Target, a GYD family protein from Burkholderia sp. RF2-non_BP3: MPTFVMLTRVSPDAVKTPEKLAELEHHAVHRLQKTCGQIEWLHNFALMGRYDYLDIFTAPDLDTAFRISAGMRTLGHASVEIFPAVEWKVFKALVASLD

Starting nanobody, numbered sequentially along the chain: QVQLVESGGGSVQAGGSLRLSCAASGYTSSISVAGWFRQAPGKEREGVAALLTKDGTTYYADSVKGRFTVSLDNAKNTVYLQMNSLKPEDTALYYCAAGLSAKFSLRTTNLVDYWGQGTQVTVSA

Here is the predicted structure of the unmutated complex.
Amino acid sequence: MPTFVMLTRVSPDAVKTPEKLAELEHHAVHRLQKTCGQIEWLHNFALMGRYDYLDIFTAPDLDTAFRISAGMRTLGHASVEIFPAVEWKVFKALVASLD
Amino acid sequence: QVQLVESGGGSVQAGGSLRLSCAASGYTSSISVAGWFRQAPGKEREGVAALLTKDGTTYYADSVKGRFTVSLDNAKNTVYLQMNSLKPEDTALYYCAAGLSAKFSLRTTNLVDYWGQGTQVTVSA
């Protein structure tokens, strides 16, 4: 399955307590599960900078990645950027196949 | 500060059933995902089943779908794995696992925050 990288920025007004952060995460995962099927989360990181989270996940196709973007954007407390990604070794094989 | 204690392992013949239990203690309200991994000799630890604690959504490895059921008893802070139609290839050390994030994968251990000590399941032909 294709790999995607998602960068998330949470609205400053959305998280006022530690408990609220967990609630927003549960709600987001539940919504994505209902609308996008099973998402395979490979890594998640908190970031120090413009973005708050980095997630690496797989999904079956581009349509699913767009559904994930729409699902996150319509929650009203976060913005996301999603990038299709391949491992470096896969990219090198693609480059080697160009004639 | 979460502690996980497994029980219910043992030996059984192929086709048999076992029920594993995992009792959680400590700051259990922080757990978003609970589930089971297993490790056969000479192999990497692999995910078996998981459950989102807030809404009960379940996930299963393809190799166990239709045979294993994960469930949660909130009153006891205990997650169960009901294993039916057991096969010799199900022989492994079974670990209870818990995550603080609702983001989880059965294909990696990267997102597991707490592990139990493991309980042995042996399935003979």

All structures and outcomes here are computed predictions, and none has been tested experimentally.

## Design 1

Any binding penalty from S101T, S105T and R107N in the binder's CDR3 loop? The starting nanobody cannot be placed reliably on the target, so its contacts are unknown.

Result: Yes, a predicted penalty. Placement stays uncertain, leaving no contacts to explain it.

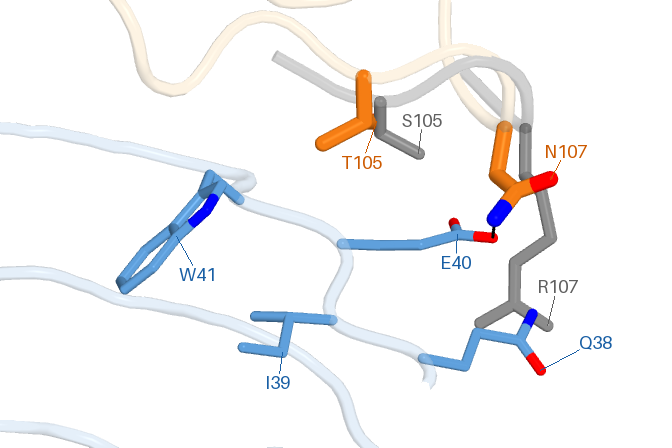
R107N and S105T near target Q38, I39, E40 and W41, with the old binder overlaid on the new pose (old side chains gray, new orange, target blue). In every panel, a dashed line is a polar contact in that particular model; the discussion ignores those that don't recur across predictions.

## Design 2

What's the likely effect of K54T in CDR2 and F104D in CDR3? Neither original residue has a known partner.

Result: Likely a loss in binding against the start. Without a dependable structure, the cause is unclear.

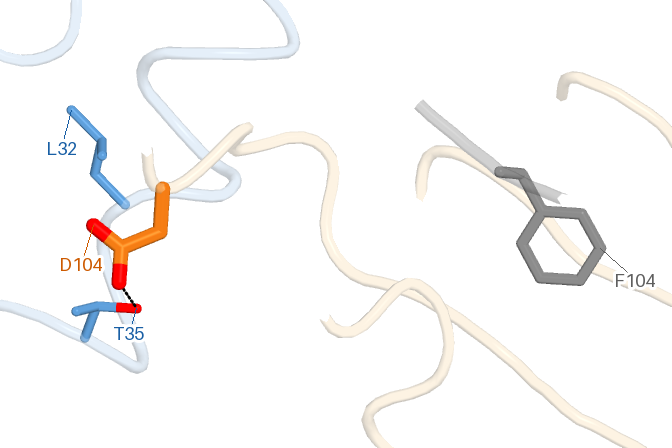
F104D near target L32 and T35, with the old binder overlaid on the new pose.

## Design 3

What do L106K and L111D do to affinity? Both put charges in place of CDR3 leucines whose contacts are unknown.

Result: They reduce predicted affinity, and the binder's position remains unresolved.

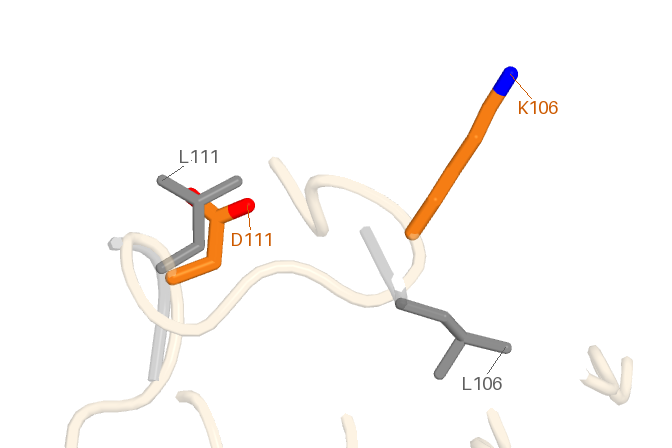
L111D and L106K, with the old binder overlaid on the new pose.

## Design 4

Any binding penalty from K103N alone? It removes a positive charge from CDR3, where no contacts are established.

Result: Yes, a computed penalty, with no reliable structure to explain it. The starting nanobody remains the working design.

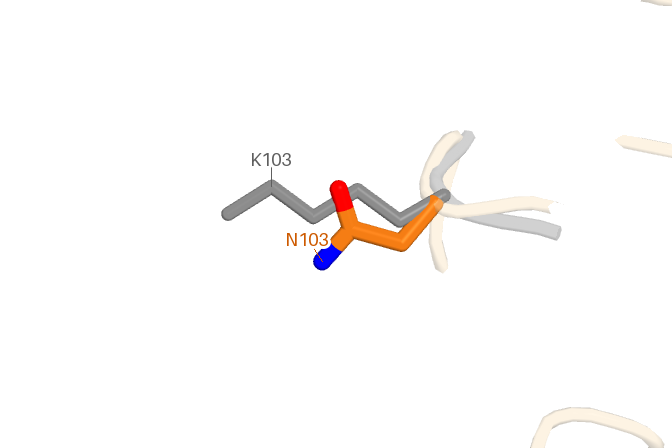
K103N, with the old binder overlaid on the new pose.

## Design 5

What's the likely effect of Y59F? This takes the hydroxyl off a CDR2 tyrosine with no known partner.

Result: Likely a gain in binding, and this becomes the working design. The binder now has a credible pose, with F59 against target Q33. A less polar ring may sit more comfortably there, though the tyrosine's contacts are unavailable for comparison.

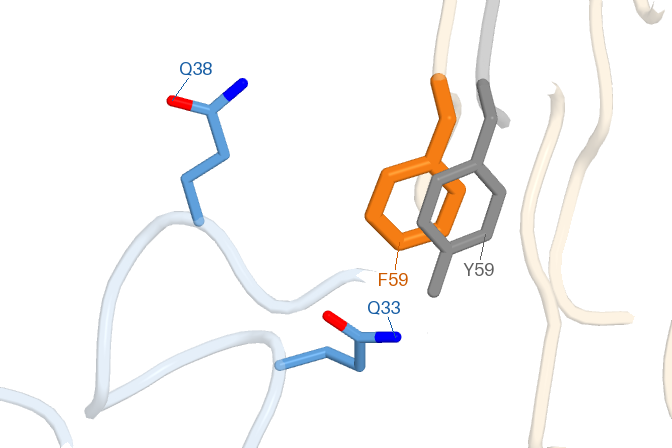
Y59F with target Q33 and Q38.

## Design 6

What do K54Q, F59L and K103L do to affinity? In CDR2, K54 rests on target H26 and F59 on Q33. In CDR3, K103 forms salt bridges with target E25 and D55 and also touches V29, W41 and N44.

Result: They sharply reduce predicted affinity and are dropped. The pose becomes uncertain. Leucine cannot form salt bridges, which is a plausible cause, but the other substitutions may contribute.

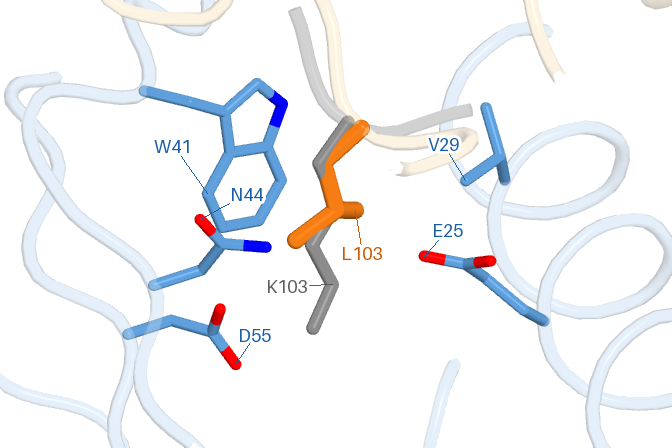
K103L with target E25, V29, W41, N44 and D55.

## Design 7

Any binding penalty from G99I, A102Y and N110Y in CDR3? G99 has no lasting contact, A102 touches target H26 and V29, and N110 hydrogen-bonds to target H43 and the L42 backbone.

Result: None; the prediction is a bonus, and all three carry forward. Y102 keeps alanine's partners on the target helix, reaches H30 and hydrogen-bonds through its backbone to Q33. Y110 trades asparagine's bonds for packing against H43, while I99 finds no steady partner. Binder L52 leaves target H30, and binder S101 loses its bond to E25. The added aromatic surface may outweigh these losses, though no substitution is tested alone.

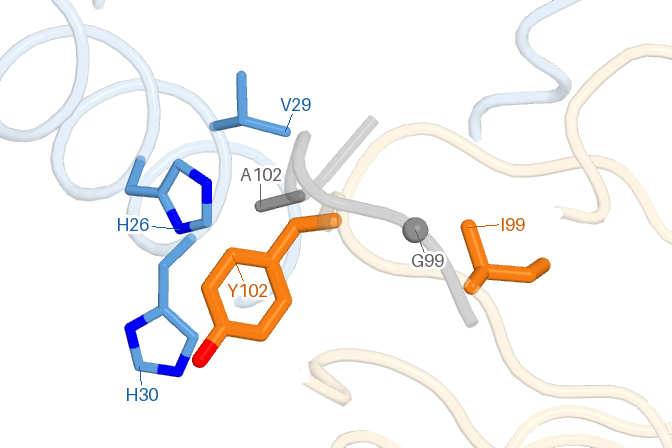
A102Y and G99I with target H26, V29 and H30.

## Design 8

What's the likely effect of T109D and L111Y in CDR3? T109 has no persistent partner, and L111 lies against target W41.

Result: Likely a gain in binding, so both join the working design. Y111 spreads along the target strand from W41 to N44 and hydrogen-bonds to the H43 backbone. Binder Y110 gains bonds to the side chain and backbone of N44, which K103 stops touching. Tyrosine's broad ring and hydroxyl seem suited to this strand, although D109, still without a steady contact, could help indirectly.

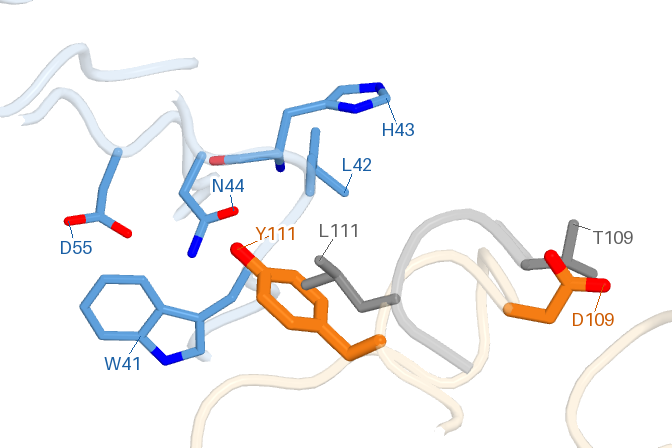
L111Y and T109D with target W41 to N44 and D55.

## Design 9

Please excuse the basic question, but what does F104V do to affinity? This CDR3 phenylalanine leans on target Q33, and its backbone hydrogen-bonds to that of W41.

Result: It greatly reduces modelled affinity, and the binder loses its defined position. The smaller, branched valine may pack poorly or disturb the backbone pairing. F104 stays.

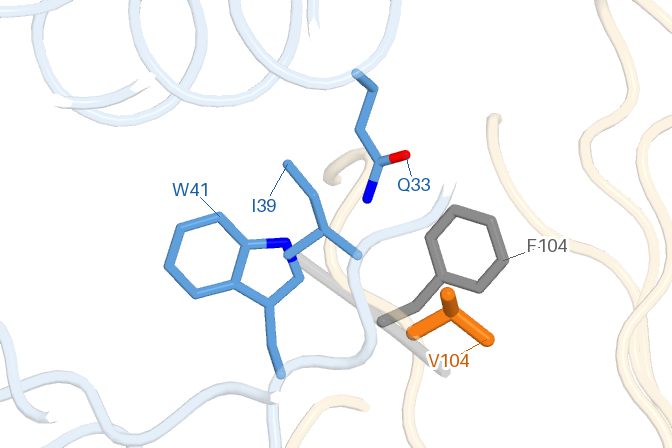
F104V with target Q33, I39 and W41.

## Design 10

Any binding penalty from F104V together with S105N and R107K? F104 engages target Q33 and W41. Further along CDR3, S105 and R107 both touch target E40, with S105 hydrogen-bonding to it.

Result: Yes, a large predicted penalty, with no trustworthy pose. F104V alone could account for it, and the other substitutions offer no rescue.

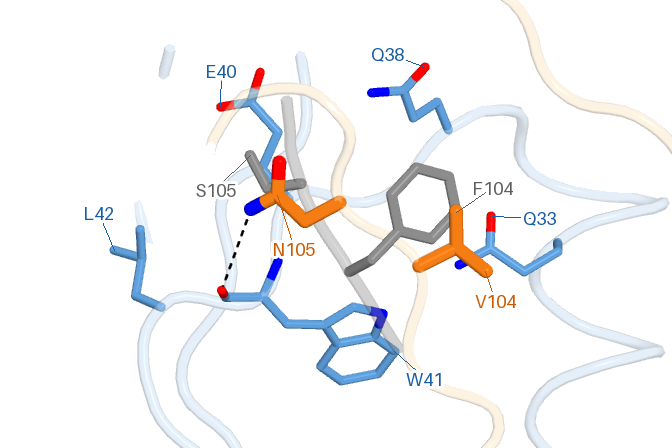
S105N and F104V with target Q33, E40 and W41.

## Design 11

What's the likely effect of Y102H, Y110F and Y111N in CDR3? Y102 covers target H26, V29 and H30, while Y110 and Y111 pack and hydrogen-bond along the target's W41 to N44 strand.

Result: Likely a large loss in binding, so the tyrosines stay. New contacts cannot be assigned. Smaller side chains and missing hydroxyls may weaken both patches, but their effects cannot be separated.

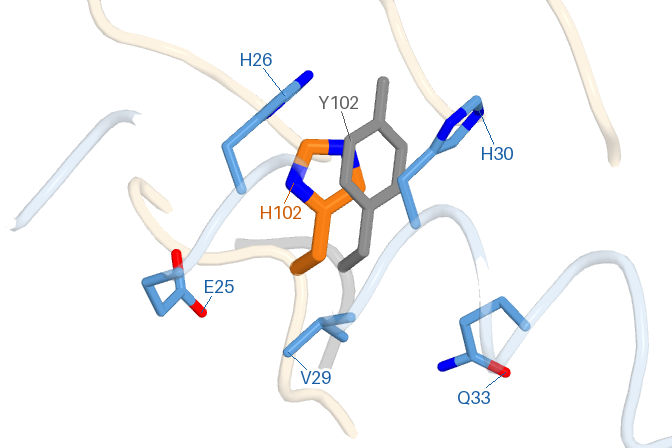
Y102H with target H26, V29, H30 and Q33.

## Design 12

What does K103Y do to affinity? The CDR3 lysine pairs with target E25 and D55 and lies against V29 and W41.

Result: It reduces predicted affinity steeply. Y103 touches all those residues plus N44 and hydrogen-bonds to target D55, but the salt bridges disappear. Binder Y110 loses its H43 packing and N44 bonds, while binder L52 gains contact with Q33 and Y111 a bond to N44. Packing apparently cannot replace positive charge beside these acidic residues.

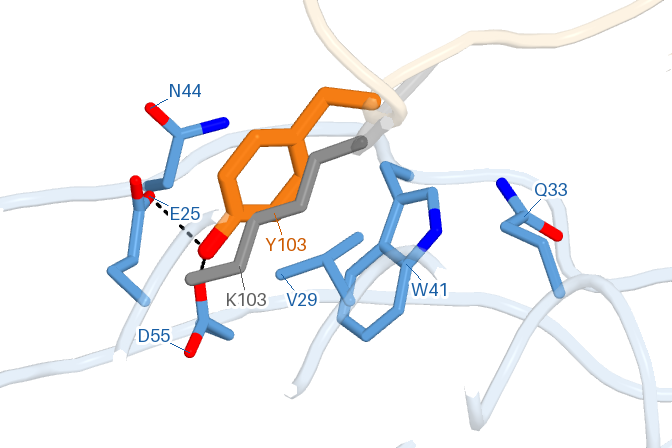
K103Y with target E25, V29, W41, N44 and D55.

## Design 13

Any binding penalty from L52S, K103V and S105M? L52 in CDR2 only grazes target H30, Q33 and K34. In CDR3, K103 bridges target E25 and D55, and S105 hydrogen-bonds to E40.

Result: Yes, a heavy computed penalty, and placement becomes unreliable. Losing the charge at 103 again seems a likely factor, though the other substitutions may share the blame.

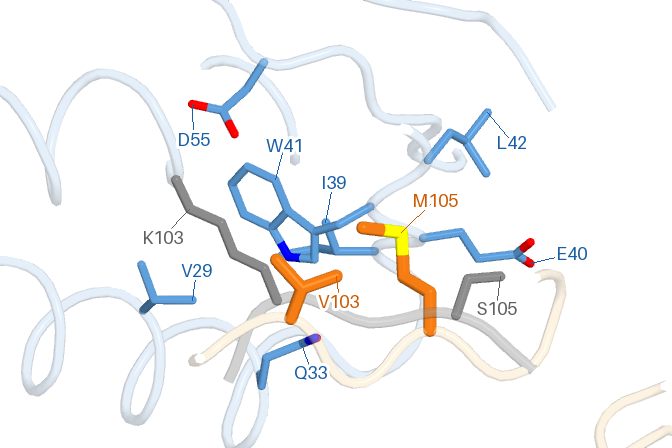
K103V and S105M overlaid on the earlier pose, with target V29, E40, W41 and D55.

## Design 14

What's the likely effect of Y110S? This CDR3 tyrosine rests on target L42 and H43 and hydrogen-bonds to N44.

Result: Likely a large loss in binding. S110 manages only a hydrogen bond to the L42 backbone, and a new bond from binder Y111 to target D55 does not compensate. Serine is probably too short to cover the strand and reach N44.

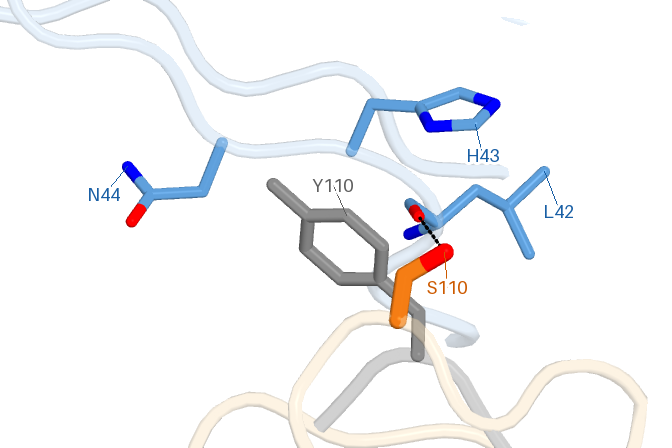
Y110S with target L42, H43 and N44.

## Design 15

What does F104Y do to affinity? It adds a hydroxyl to the CDR3 residue that touches target Q33 and pairs with the W41 backbone.

Result: It cuts predicted affinity sharply and leaves the pose in doubt. The hydroxyl may lack room or a polar partner. Since valine also fares badly, the site seems to need both phenylalanine's shape and its nonpolar character.

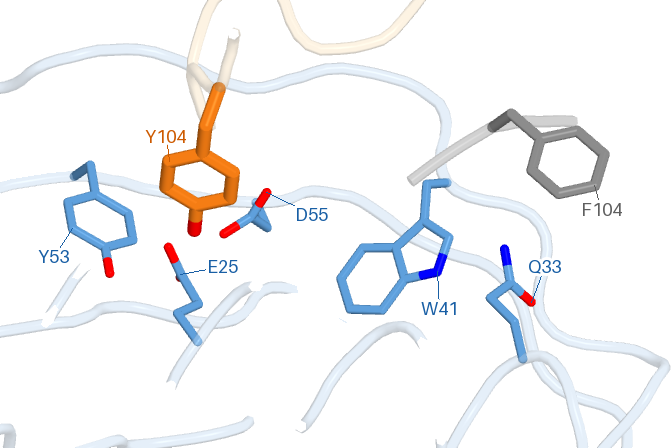
F104Y overlaid on the earlier pose, with target E25, Q33, W41, Y53 and D55.

## Design 16

Any binding penalty from S32A and K54D? S32 in CDR1 hydrogen-bonds to target H26, and K54 in CDR2 now touches target H30.

Result: None predicted, and no bonus either, so neither is kept. A32 gives up the H26 bond, while D54 hydrogen-bonds to H30 and forms a salt bridge with target K34. Binder D55 loses those same partners, and F104 leaves target Q33. The gains and losses may simply cancel.

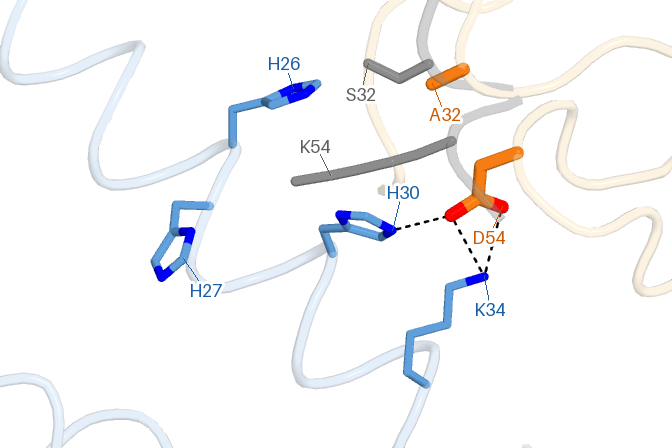
K54D and S32A with target H26, H27, H30 and K34.

## Design 17

What's the likely effect of L52F, T57S and Y110M? In CDR2, L52 brushes target H30, Q33 and K34, and T57 just reaches K34. Y110 in CDR3 engages target L42 to N44.

Result: Likely a large loss in binding, with no clear pose. Methionine lacks tyrosine's ring and hydroxyl, which fits the serine result, but the CDR2 substitutions could also matter.

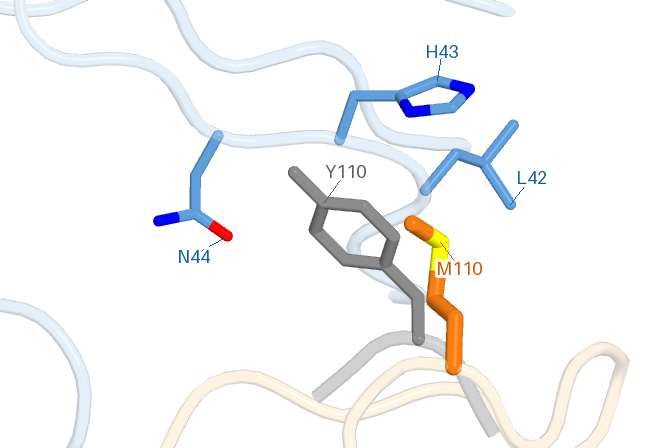
Y110M with target L42, H43 and N44.

## Design 18

What does T108N do to affinity? This CDR3 threonine sits against target L42.

Result: It raises predicted affinity and is kept. N108 replaces that packing with a hydrogen bond to the L42 backbone. Binder Y111 gains a bond to target N44 while giving up its L42 contact and H43 backbone bond. Asparagine's amide probably suits the strand's accessible backbone better.

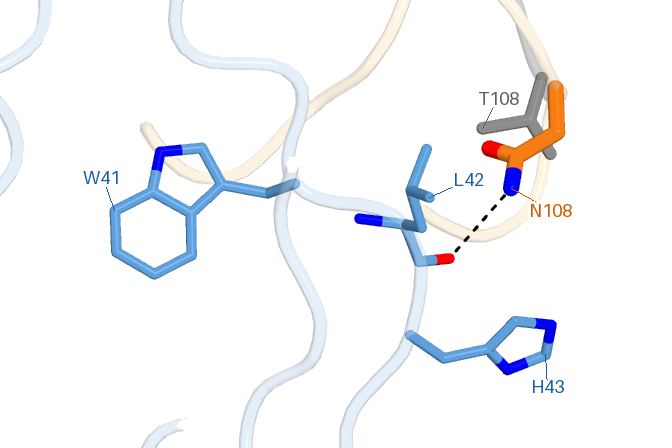
T108N with target W41, L42 and H43.

## What the target wants

Design 18 is the best overall, with far better predicted binding than the start. It carries Y59F, G99I, A102Y, T108N, T109D, N110Y and L111Y.

Final sequence: QVQLVESGGGSVQAGGSLRLSCAASGYTSSISVAGWFRQAPGKEREGVAALLTKDGTTFYADSVKGRFTVSLDNAKNTVYLQMNSLKPEDTALYYCAAILSYKFSLRNDYYVDYWGQGTQVTVSA

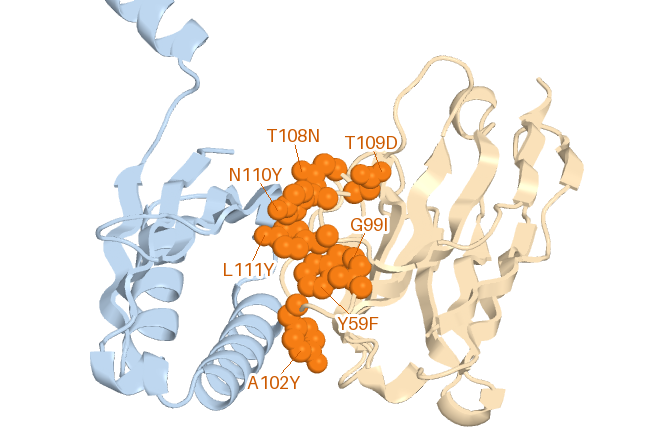
The final complex, with the target pale blue, the binder pale orange and side chains that differ from the start as orange spheres.

The predictions favor a CDR3 that spans the target's helix and its E40 to N44 strand. Single substitutions give the clearest preferences: a positive lysine at binder position 103 for target E25 and D55, phenylalanine at 104 beside Q33 and W41, asparagine at 108 for the L42 backbone, and tyrosine at 110 for packing and hydrogen bonding along the strand. In CDR2, they favor phenylalanine over tyrosine at 59.

Tyrosines at binder positions 102 and 111 also appear useful, as does S105 against target E40, though that evidence comes from combined substitutions. Binder positions 32 and 54 look more tolerant.

The predictions argue against neutralizing K103, shrinking F104 or adding a hydroxyl to it, and removing the ring from Y110. As K103Y suggests, touching more of this target is little help when the matching charge is lost.